# Substitutions in a nanobody against a bacterial YCII-related domain-containing protein

Target sequence: MRYCLLLTAPEPAAGEISEEEMTSFQQAYQSYAASLEAAGVLRSADVLHPSSATTTVSMRTGSLQVQDGPFADTKEALAGVFVIDVADLDAALAWAEQCPGAQYGTIEIRPTAAAFLDGAWVR

Starting nanobody, numbered sequentially along the chain: QVKLEESGGGLVQAGGSLRLSCAASGSTSSIFIMGWFRQAPGKEREFVADIFWSGGNTYYADSVKGRFTIYRDNYKNTVYLQMNSLKPEDTAVYYCNALTPPLFRSYWGQGTQVTVSS

Predicted complex (target, then binder):
Amino acid sequence: MRYCLLLTAPEPAAGEISEEEMTSFQQAYQSYAASLEAAGVLRSADVLHPSSATTTVSMRTGSLQVQDGPFADTKEALAGVFVIDVADLDAALAWAEQCPGAQYGTIEIRPTAAAFLDGAWVR
Amino acid sequence: QVKLEESGGGLVQAGGSLRLSCAASGSTSSIFIMGWFRQAPGKEREFVADIFWSGGNTYYADSVKGRFTIYRDNYKNTVYLQMNSLKPEDTAVYYCNALTPPLFRSYWGQGTQVTVSS
Repeated sequence: MRYCLLLTAPEPAAGEISEEEMTSFQQAYQSYAASLEAAGVLRSADVLHPSSATTTVSMRTGSLQVQDGPFADTKEALAGVFVIDVADLDAALAWAEQCPGAQYGTIEIRPTAAAFLDGAWVR
Repeated sequence: QVKLEESGGGLVQAGGSLRLSCAASGSTSSIFIMGWFRQAPGKEREFVADIFWSGGNTYYADSVKGRFTIYRDNYKNTVYLQMNSLKPEDTAVYYCNALTPPLFRSYWGQGTQVTVSS
């Protein structure tokens, strides 16, 4: 079954994370992504820019609304997405526990209802 | 504070084997990942292998994959690097490394020399 692992975490202030700490974060995520890939369960992995780089788009009012900044101003923001294909929720939970982001943030495990693959929707 | 102590380095002929050990002491309950880096003369320190403290998943640099095996003792705060089919290119100082949450603070050992002669 395909699951999205959504990382939500506090965002550090500019300059709060040293270059050495950033290297350690990158190494931890490299090792995590490589483990998922070696197990054959990784479908995609994306680490996002800070939420300040967000642009929102809406047509809910009947006209184009474009806004810089996140939709909600919160202390924690979506920081990354891993998409995995595993047997069940217990397997997804085991992988979420190993995610570096679980140590400083929260992993939301969302089963996918459908995915668009090779020109078609797959359930 | 985490302290790391490496051992097991030495001189070995090409094709030979060595096992490195890294014993962790101090606040070891907070370790997330432990692993090995190496630095050859005139080169940057490079990643070799690591292991997740919980769950035991491993990751290897391409240059050592299939030749090196990282593992930990079930009840000790020690990781091992089994190095087989050693090549002269594996000659370096090997450093043990540990990352601790939440910011993955990095701790390093003093290093152990591995020399592979042809």

All structures and binding outcomes here are computed predictions, not measurements.

## Trial 1: N57T, L99P, S106A

The binder's N57, in CDR2, touches target S35 and W95. In CDR3, L99 meets target S24, and S106 grazes E20 and S24. What happens when they become threonine, proline and alanine?

Result: The variant is a better predicted binder and becomes the best design so far. T57 hydrogen-bonds to target Q98, P99 touches S24 and F25, and A106 meets E21. Framework F37 gains target T23 and Q27, although two backbone hydrogen bonds disappear. Proline may steady CDR3, but no substitution can be credited alone.

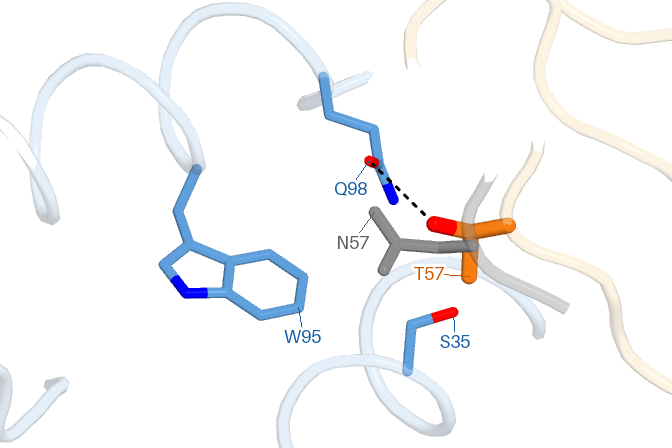
N57T near target S35, W95 and Q98, with the old side chain gray, the new one orange and target residues blue. In every panel, a dashed line is a polar contact in that particular model; the text follows the consensus of the predictions, so the two can differ.

## Trial 2: F32Y, Y59H

F32, in CDR1, rests against target A28, P100 and Q103. Y59, in CDR2, lies along target Q30, S31 and A34, hydrogen-bonding to Q30. Do more polar rings suit these sites?

Result: This is a much poorer predicted binder. H59 hydrogen-bonds to target S31 and S35 but leaves Q30, Y32 loses A28, and T57 loses its bond to Q98. The new hydrogen bonds apparently cannot repay these losses.

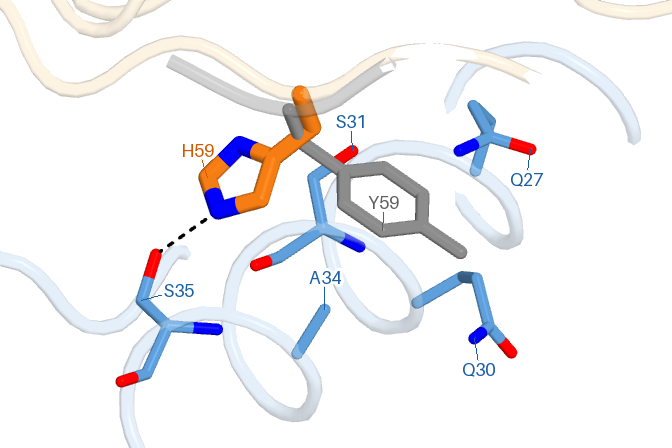
Y59H beside target Q27, Q30, S31, A34 and S35.

## Trial 3: F32Y, I33D, F104I

In CDR1, F32 and I33 both touch target A28. The binder's F104, in CDR3, sits among target P12, I17, F25 and Y104. How do a hydroxyl, an acid and a branched chain fare in their places?

Result: They give a much poorer predicted binder, with no reliable placement on the target. Burying aspartate against alanine could be costly, though no contacts are available to confirm this.

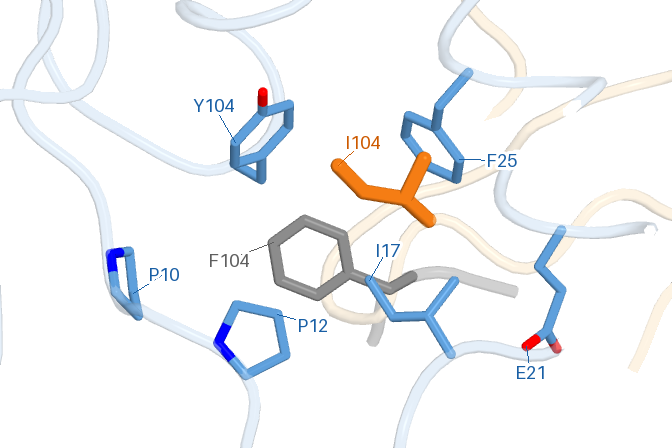
F104I overlaid on the earlier pose, with target P10, P12, I17, E21, F25 and Y104.

## Trial 4: D50T, Y59F, F104S

CDR2's D50 and Y59 hydrogen-bond to target S31 and Q30, respectively, while binder F104 occupies the hydrophobic patch around target F25. What follows from trimming all three?

Result: The design is a far poorer predicted binder, and its position is uncertain. Phenylalanine lacks tyrosine's hydroxyl and serine offers little nonpolar surface, so both kinds of interaction may suffer.

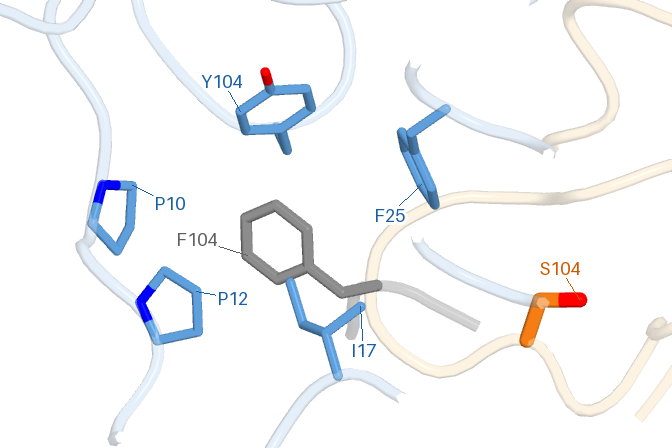
F104S overlaid on the earlier pose, with target P10, P12, I17, F25 and Y104.

## Trial 5: T57S, P99L, P101F

Binder T57 bonds to target Q98. In CDR3, P99 touches target S24 and F25, and P101 touches Q103 and Y104. What if T57 loses a methyl and both prolines give way to larger residues?

Result: A far poorer predicted binder emerges, without a dependable pose. Leucine served at 99 in the starting design, so the trouble may lie in phenylalanine's bulk or in the combination.

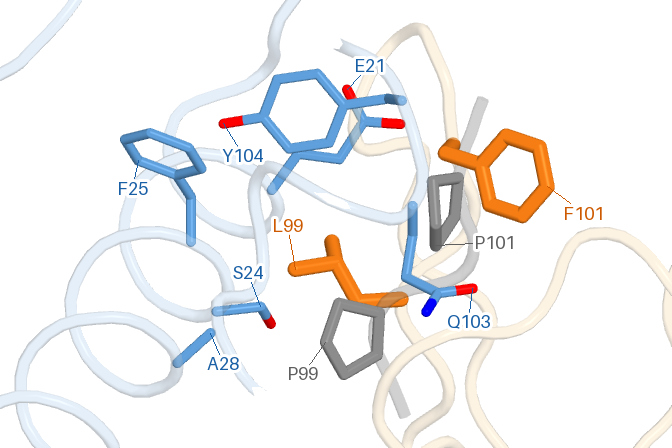
P101F and P99L near target E21, S24, F25, A28, Q103 and Y104.

## Trial 6: Y59W, N97R, F104H

Binder Y59 bonds to target Q30, N97 in CDR3 bonds to target S24, and F104 meets the F25 patch. Can tryptophan, arginine and histidine take over?

Result: The variant is a much poorer predicted binder and cannot be placed with confidence. The larger residues may disrupt both hydrogen bonds, while histidine brings polarity to an oily surface.

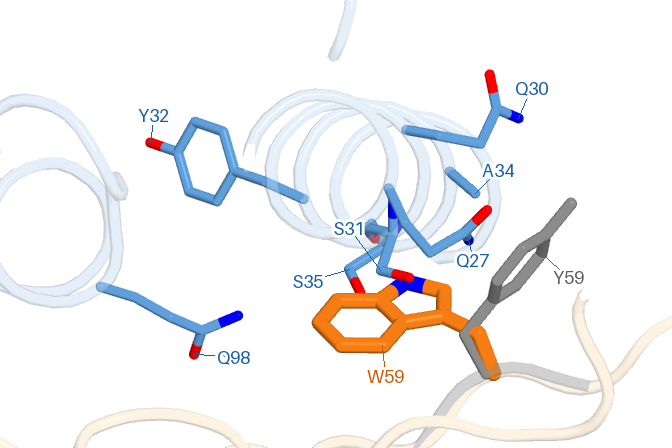
Y59W overlaid on the earlier pose, with target Q27, Q30, S31, Y32, A34, S35 and Q98.

## Trial 7: P101V, F104L

Binder P101 touches target Q103 and Y104, and binder F104 touches target P12, I17, F25 and Y104. What do two aliphatic replacements do?

Result: The pair makes a better predicted binder, now the best design so far. V101 keeps proline's partners and adds target F25, which binder F32 also reaches. L104 gives up only P12, and binder P102 leaves target Y104. A snugger nonpolar fit around F25 is the likely gain, though either substitution could be responsible.

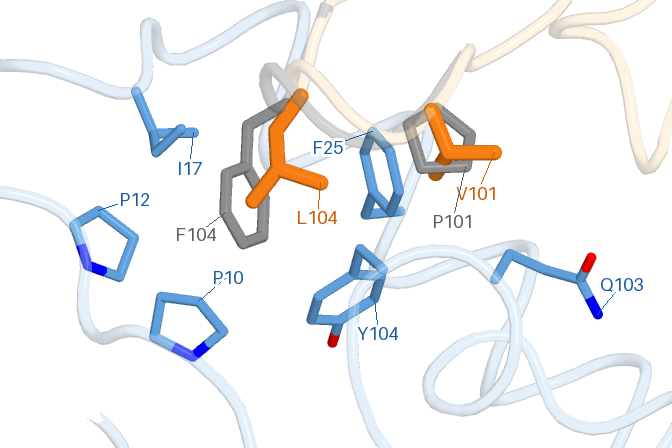
F104L and P101V with target P10, P12, I17, F25, Q103 and Y104.

## Trial 8: I33T, Y59H

Binder I33 touches target A28, and Y59 spans target Q30, S31 and A34. Will smaller, more polar residues serve?

Result: This variant is a poorer predicted binder. T33 makes no lasting contact, and H59 holds only target S31. Binder F52 and T57 both lose target Q98, suggesting that CDR2 sits less closely.

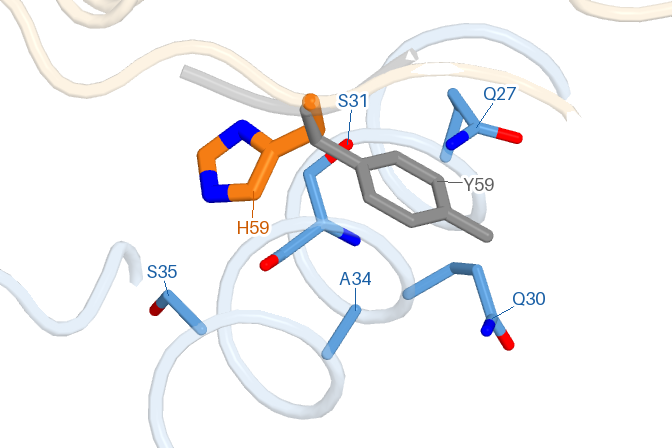
Y59H with target Q27, Q30, S31, A34 and S35.

## Trial 9: I33Q, P99I

Binder I33 and P99 meet the same target helix, the first at A28 and the second at S24 and F25. How about glutamine and isoleucine?

Result: Together they yield a much poorer predicted binder with no trustworthy pose. Glutamine may be too polar beside A28, and isoleucine may reshape CDR3.

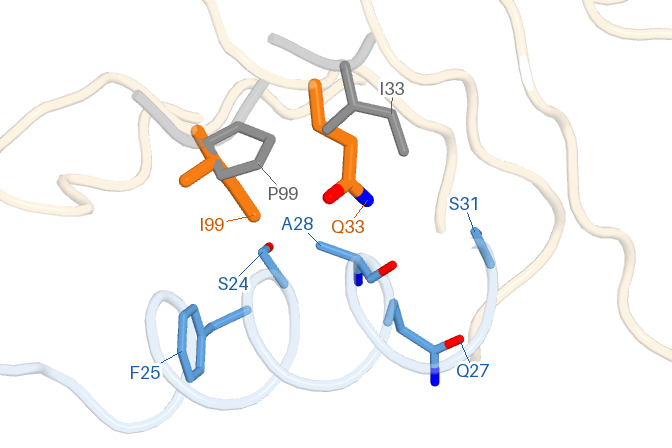
P99I and I33Q near target S24, F25, Q27, A28 and S31.

## Trial 10: S54F, V101I

S54, in CDR2, only brushes target E97 and Q98, while V101 fits against target F25, Q103 and Y104. Does extra hydrophobic bulk help?

Result: The outcome is a far poorer predicted binder whose placement is unresolved. A phenyl ring may suit that polar edge badly, or position 101 may have little room to spare.

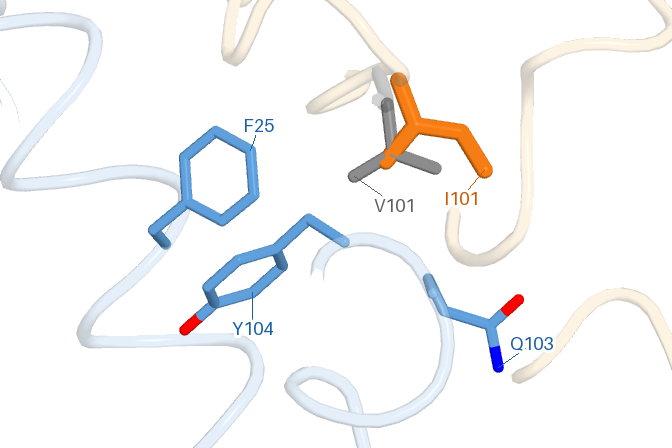
V101I beside target F25, Q103 and Y104.

## Trial 11: D50H, T100L, L104W

Binder D50 bonds to target S31, T100 in CDR3 skims target F25, and L104 touches target I17, F25 and Y104. What comes of enlarging each?

Result: The design is a much poorer predicted binder. H50 keeps the S31 bond and adds Q27, W104 adds P12, L100 stays peripheral, and binder S54 bonds to target E97. However, Y59 loses its bond to target Q30, and F37 loses T23. The added bulk may shift the nanobody, though the contacts hardly explain so large a drop.

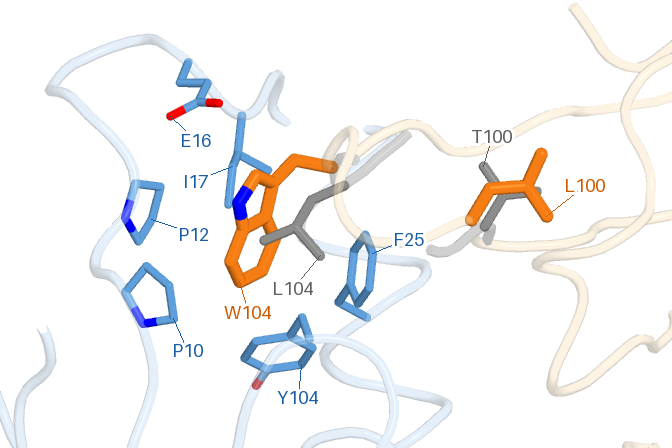
L104W and T100L with target P10, P12, E16, I17, F25 and Y104.

## Trial 12: F32K, V101M, L104I

Binder F32, V101 and L104 all converge on target F25. What happens with lysine, methionine and isoleucine around that ring?

Result: This is a far poorer predicted binder, with no convincing pose. A charge within the hydrophobic cluster is a plausible cause, but the other two changes in shape may matter too.

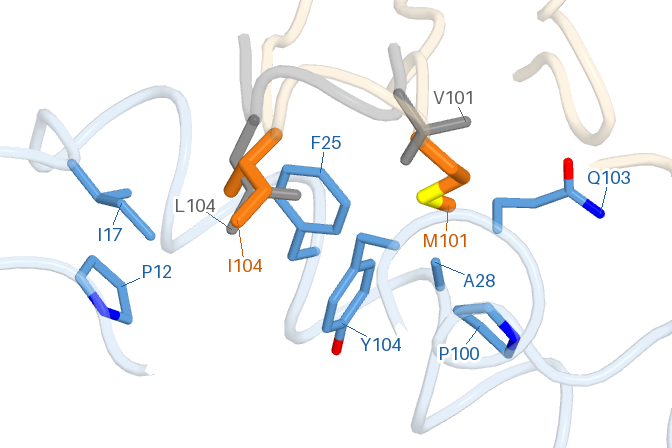
L104I and V101M with target P12, I17, F25, A28, P100, Q103 and Y104.

## Trial 13: T57R, Y59V, L104V

Binder T57 and Y59 bond to target Q98 and Q30, respectively, and L104 reaches target I17, F25 and Y104. Can an arginine and two valines stand in?

Result: They make a much poorer predicted binder, and its orientation is uncertain. Valine's side chain cannot hydrogen-bond at 59 and may be too short at 104.

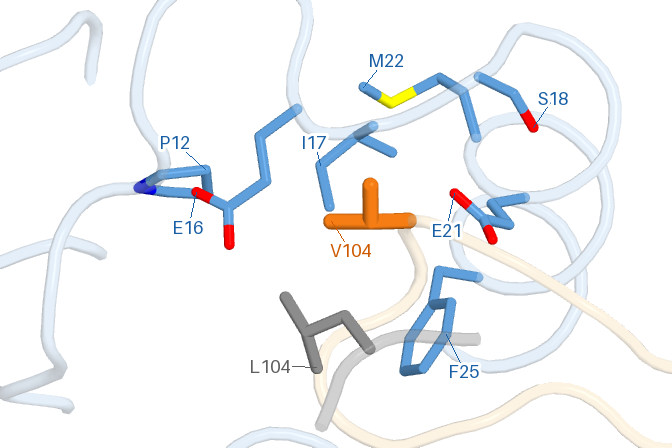
L104V overlaid on the earlier pose, with target P12, E16, I17, S18, E21, M22 and F25.

## Trial 14: S54R, T100E

Both binder positions are peripheral, with S54 near target E97 and Q98, and T100 near target F25. What does adding charges do?

Result: The charged variant is a far poorer predicted binder. Both new side chains remain marginal, and R54 forms no salt bridge with target E97. Binder T57 loses its bond to target Q98 and P99 loses S24, so the harm may be indirect.

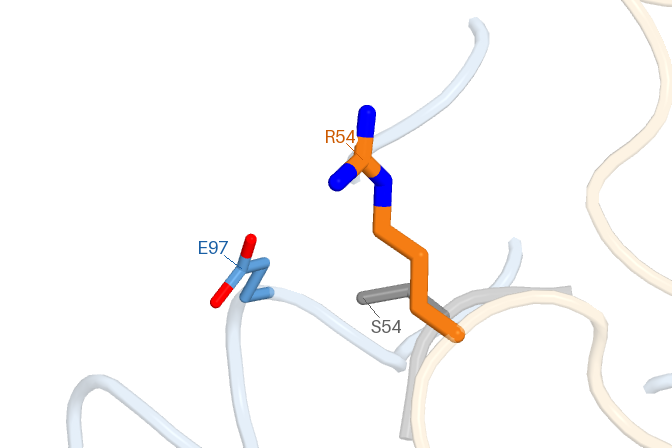
S54R near target E97.

## Trial 15: I33L, Y59W, P99R

Along one target helix, binder I33 meets A28, Y59 meets Q30, S31 and A34, and P99 meets S24 and F25. How do leucine, tryptophan and arginine compare?

Result: A much poorer predicted binder results, with no settled placement. Arginine may be too large and charged beside F25, and tryptophan may not reproduce tyrosine's bond.

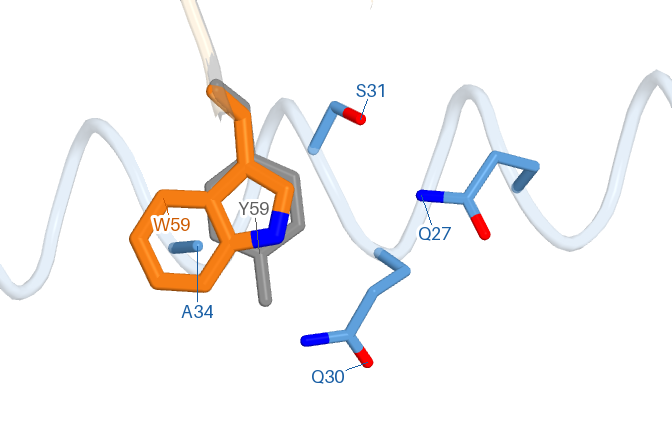
Y59W overlaid on the earlier pose, with target Q27, Q30, S31 and A34.

## Trial 16: Y59G, L104Y, R105Y

Binder Y59 covers target Q30, S31 and A34. In CDR3, L104 sits in the F25 patch, and R105 grazes target E21 and F25. What if CDR2 loses a tyrosine and CDR3 gains two?

Result: The variant is a far poorer predicted binder and lacks a reliable pose. Glycine removes the whole side chain at 59, which the new rings probably cannot offset.

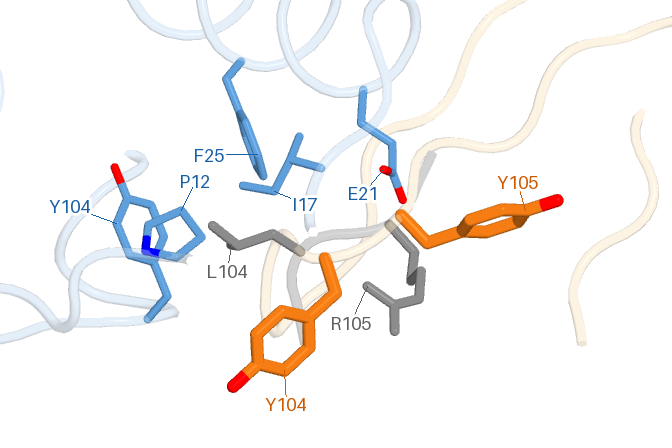
L104Y and R105Y with target P12, I17, E21, F25 and Y104.

## The best design overall

The trial 7 design, carrying N57T, L99P, P101V, F104L and S106A, is a far better predicted binder than the start. Its modelled interface is moderately confident.

Final sequence: QVKLEESGGGLVQAGGSLRLSCAASGSTSSIFIMGWFRQAPGKEREFVADIFWSGGTTYYADSVKGRFTIYRDNYKNTVYLQMNSLKPEDTAVYYCNAPTVPLLRAYWGQGTQVTVSS

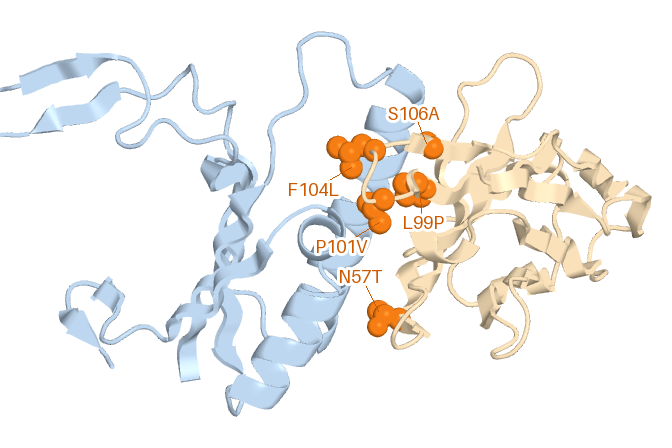
The final complex, with the target pale blue, the binder pale orange and side chains that differ from the start as orange spheres.

## What this target wants

The predictions favor a nonpolar cluster around target F25, built from binder F32, P99, V101 and L104, with I33 against target A28. Compact side chains seem to suit these CDR3 positions, with leucine or phenylalanine workable at 104.

Along the helices, they favor hydrogen bonds from binder D50 to target S31, T57 to Q98, Y59 to Q30 and N97 to S24. Binder F37, F47 and F52 supply aromatic packing, and framework R45 forms a salt bridge with target E20.

The predictions argue against replacing binder Y59, putting polar residues at 32, 33 or 104, and adding bulk or charge at peripheral positions 54 and 100. Because every trial combines substitutions, these preferences remain inferences about each position.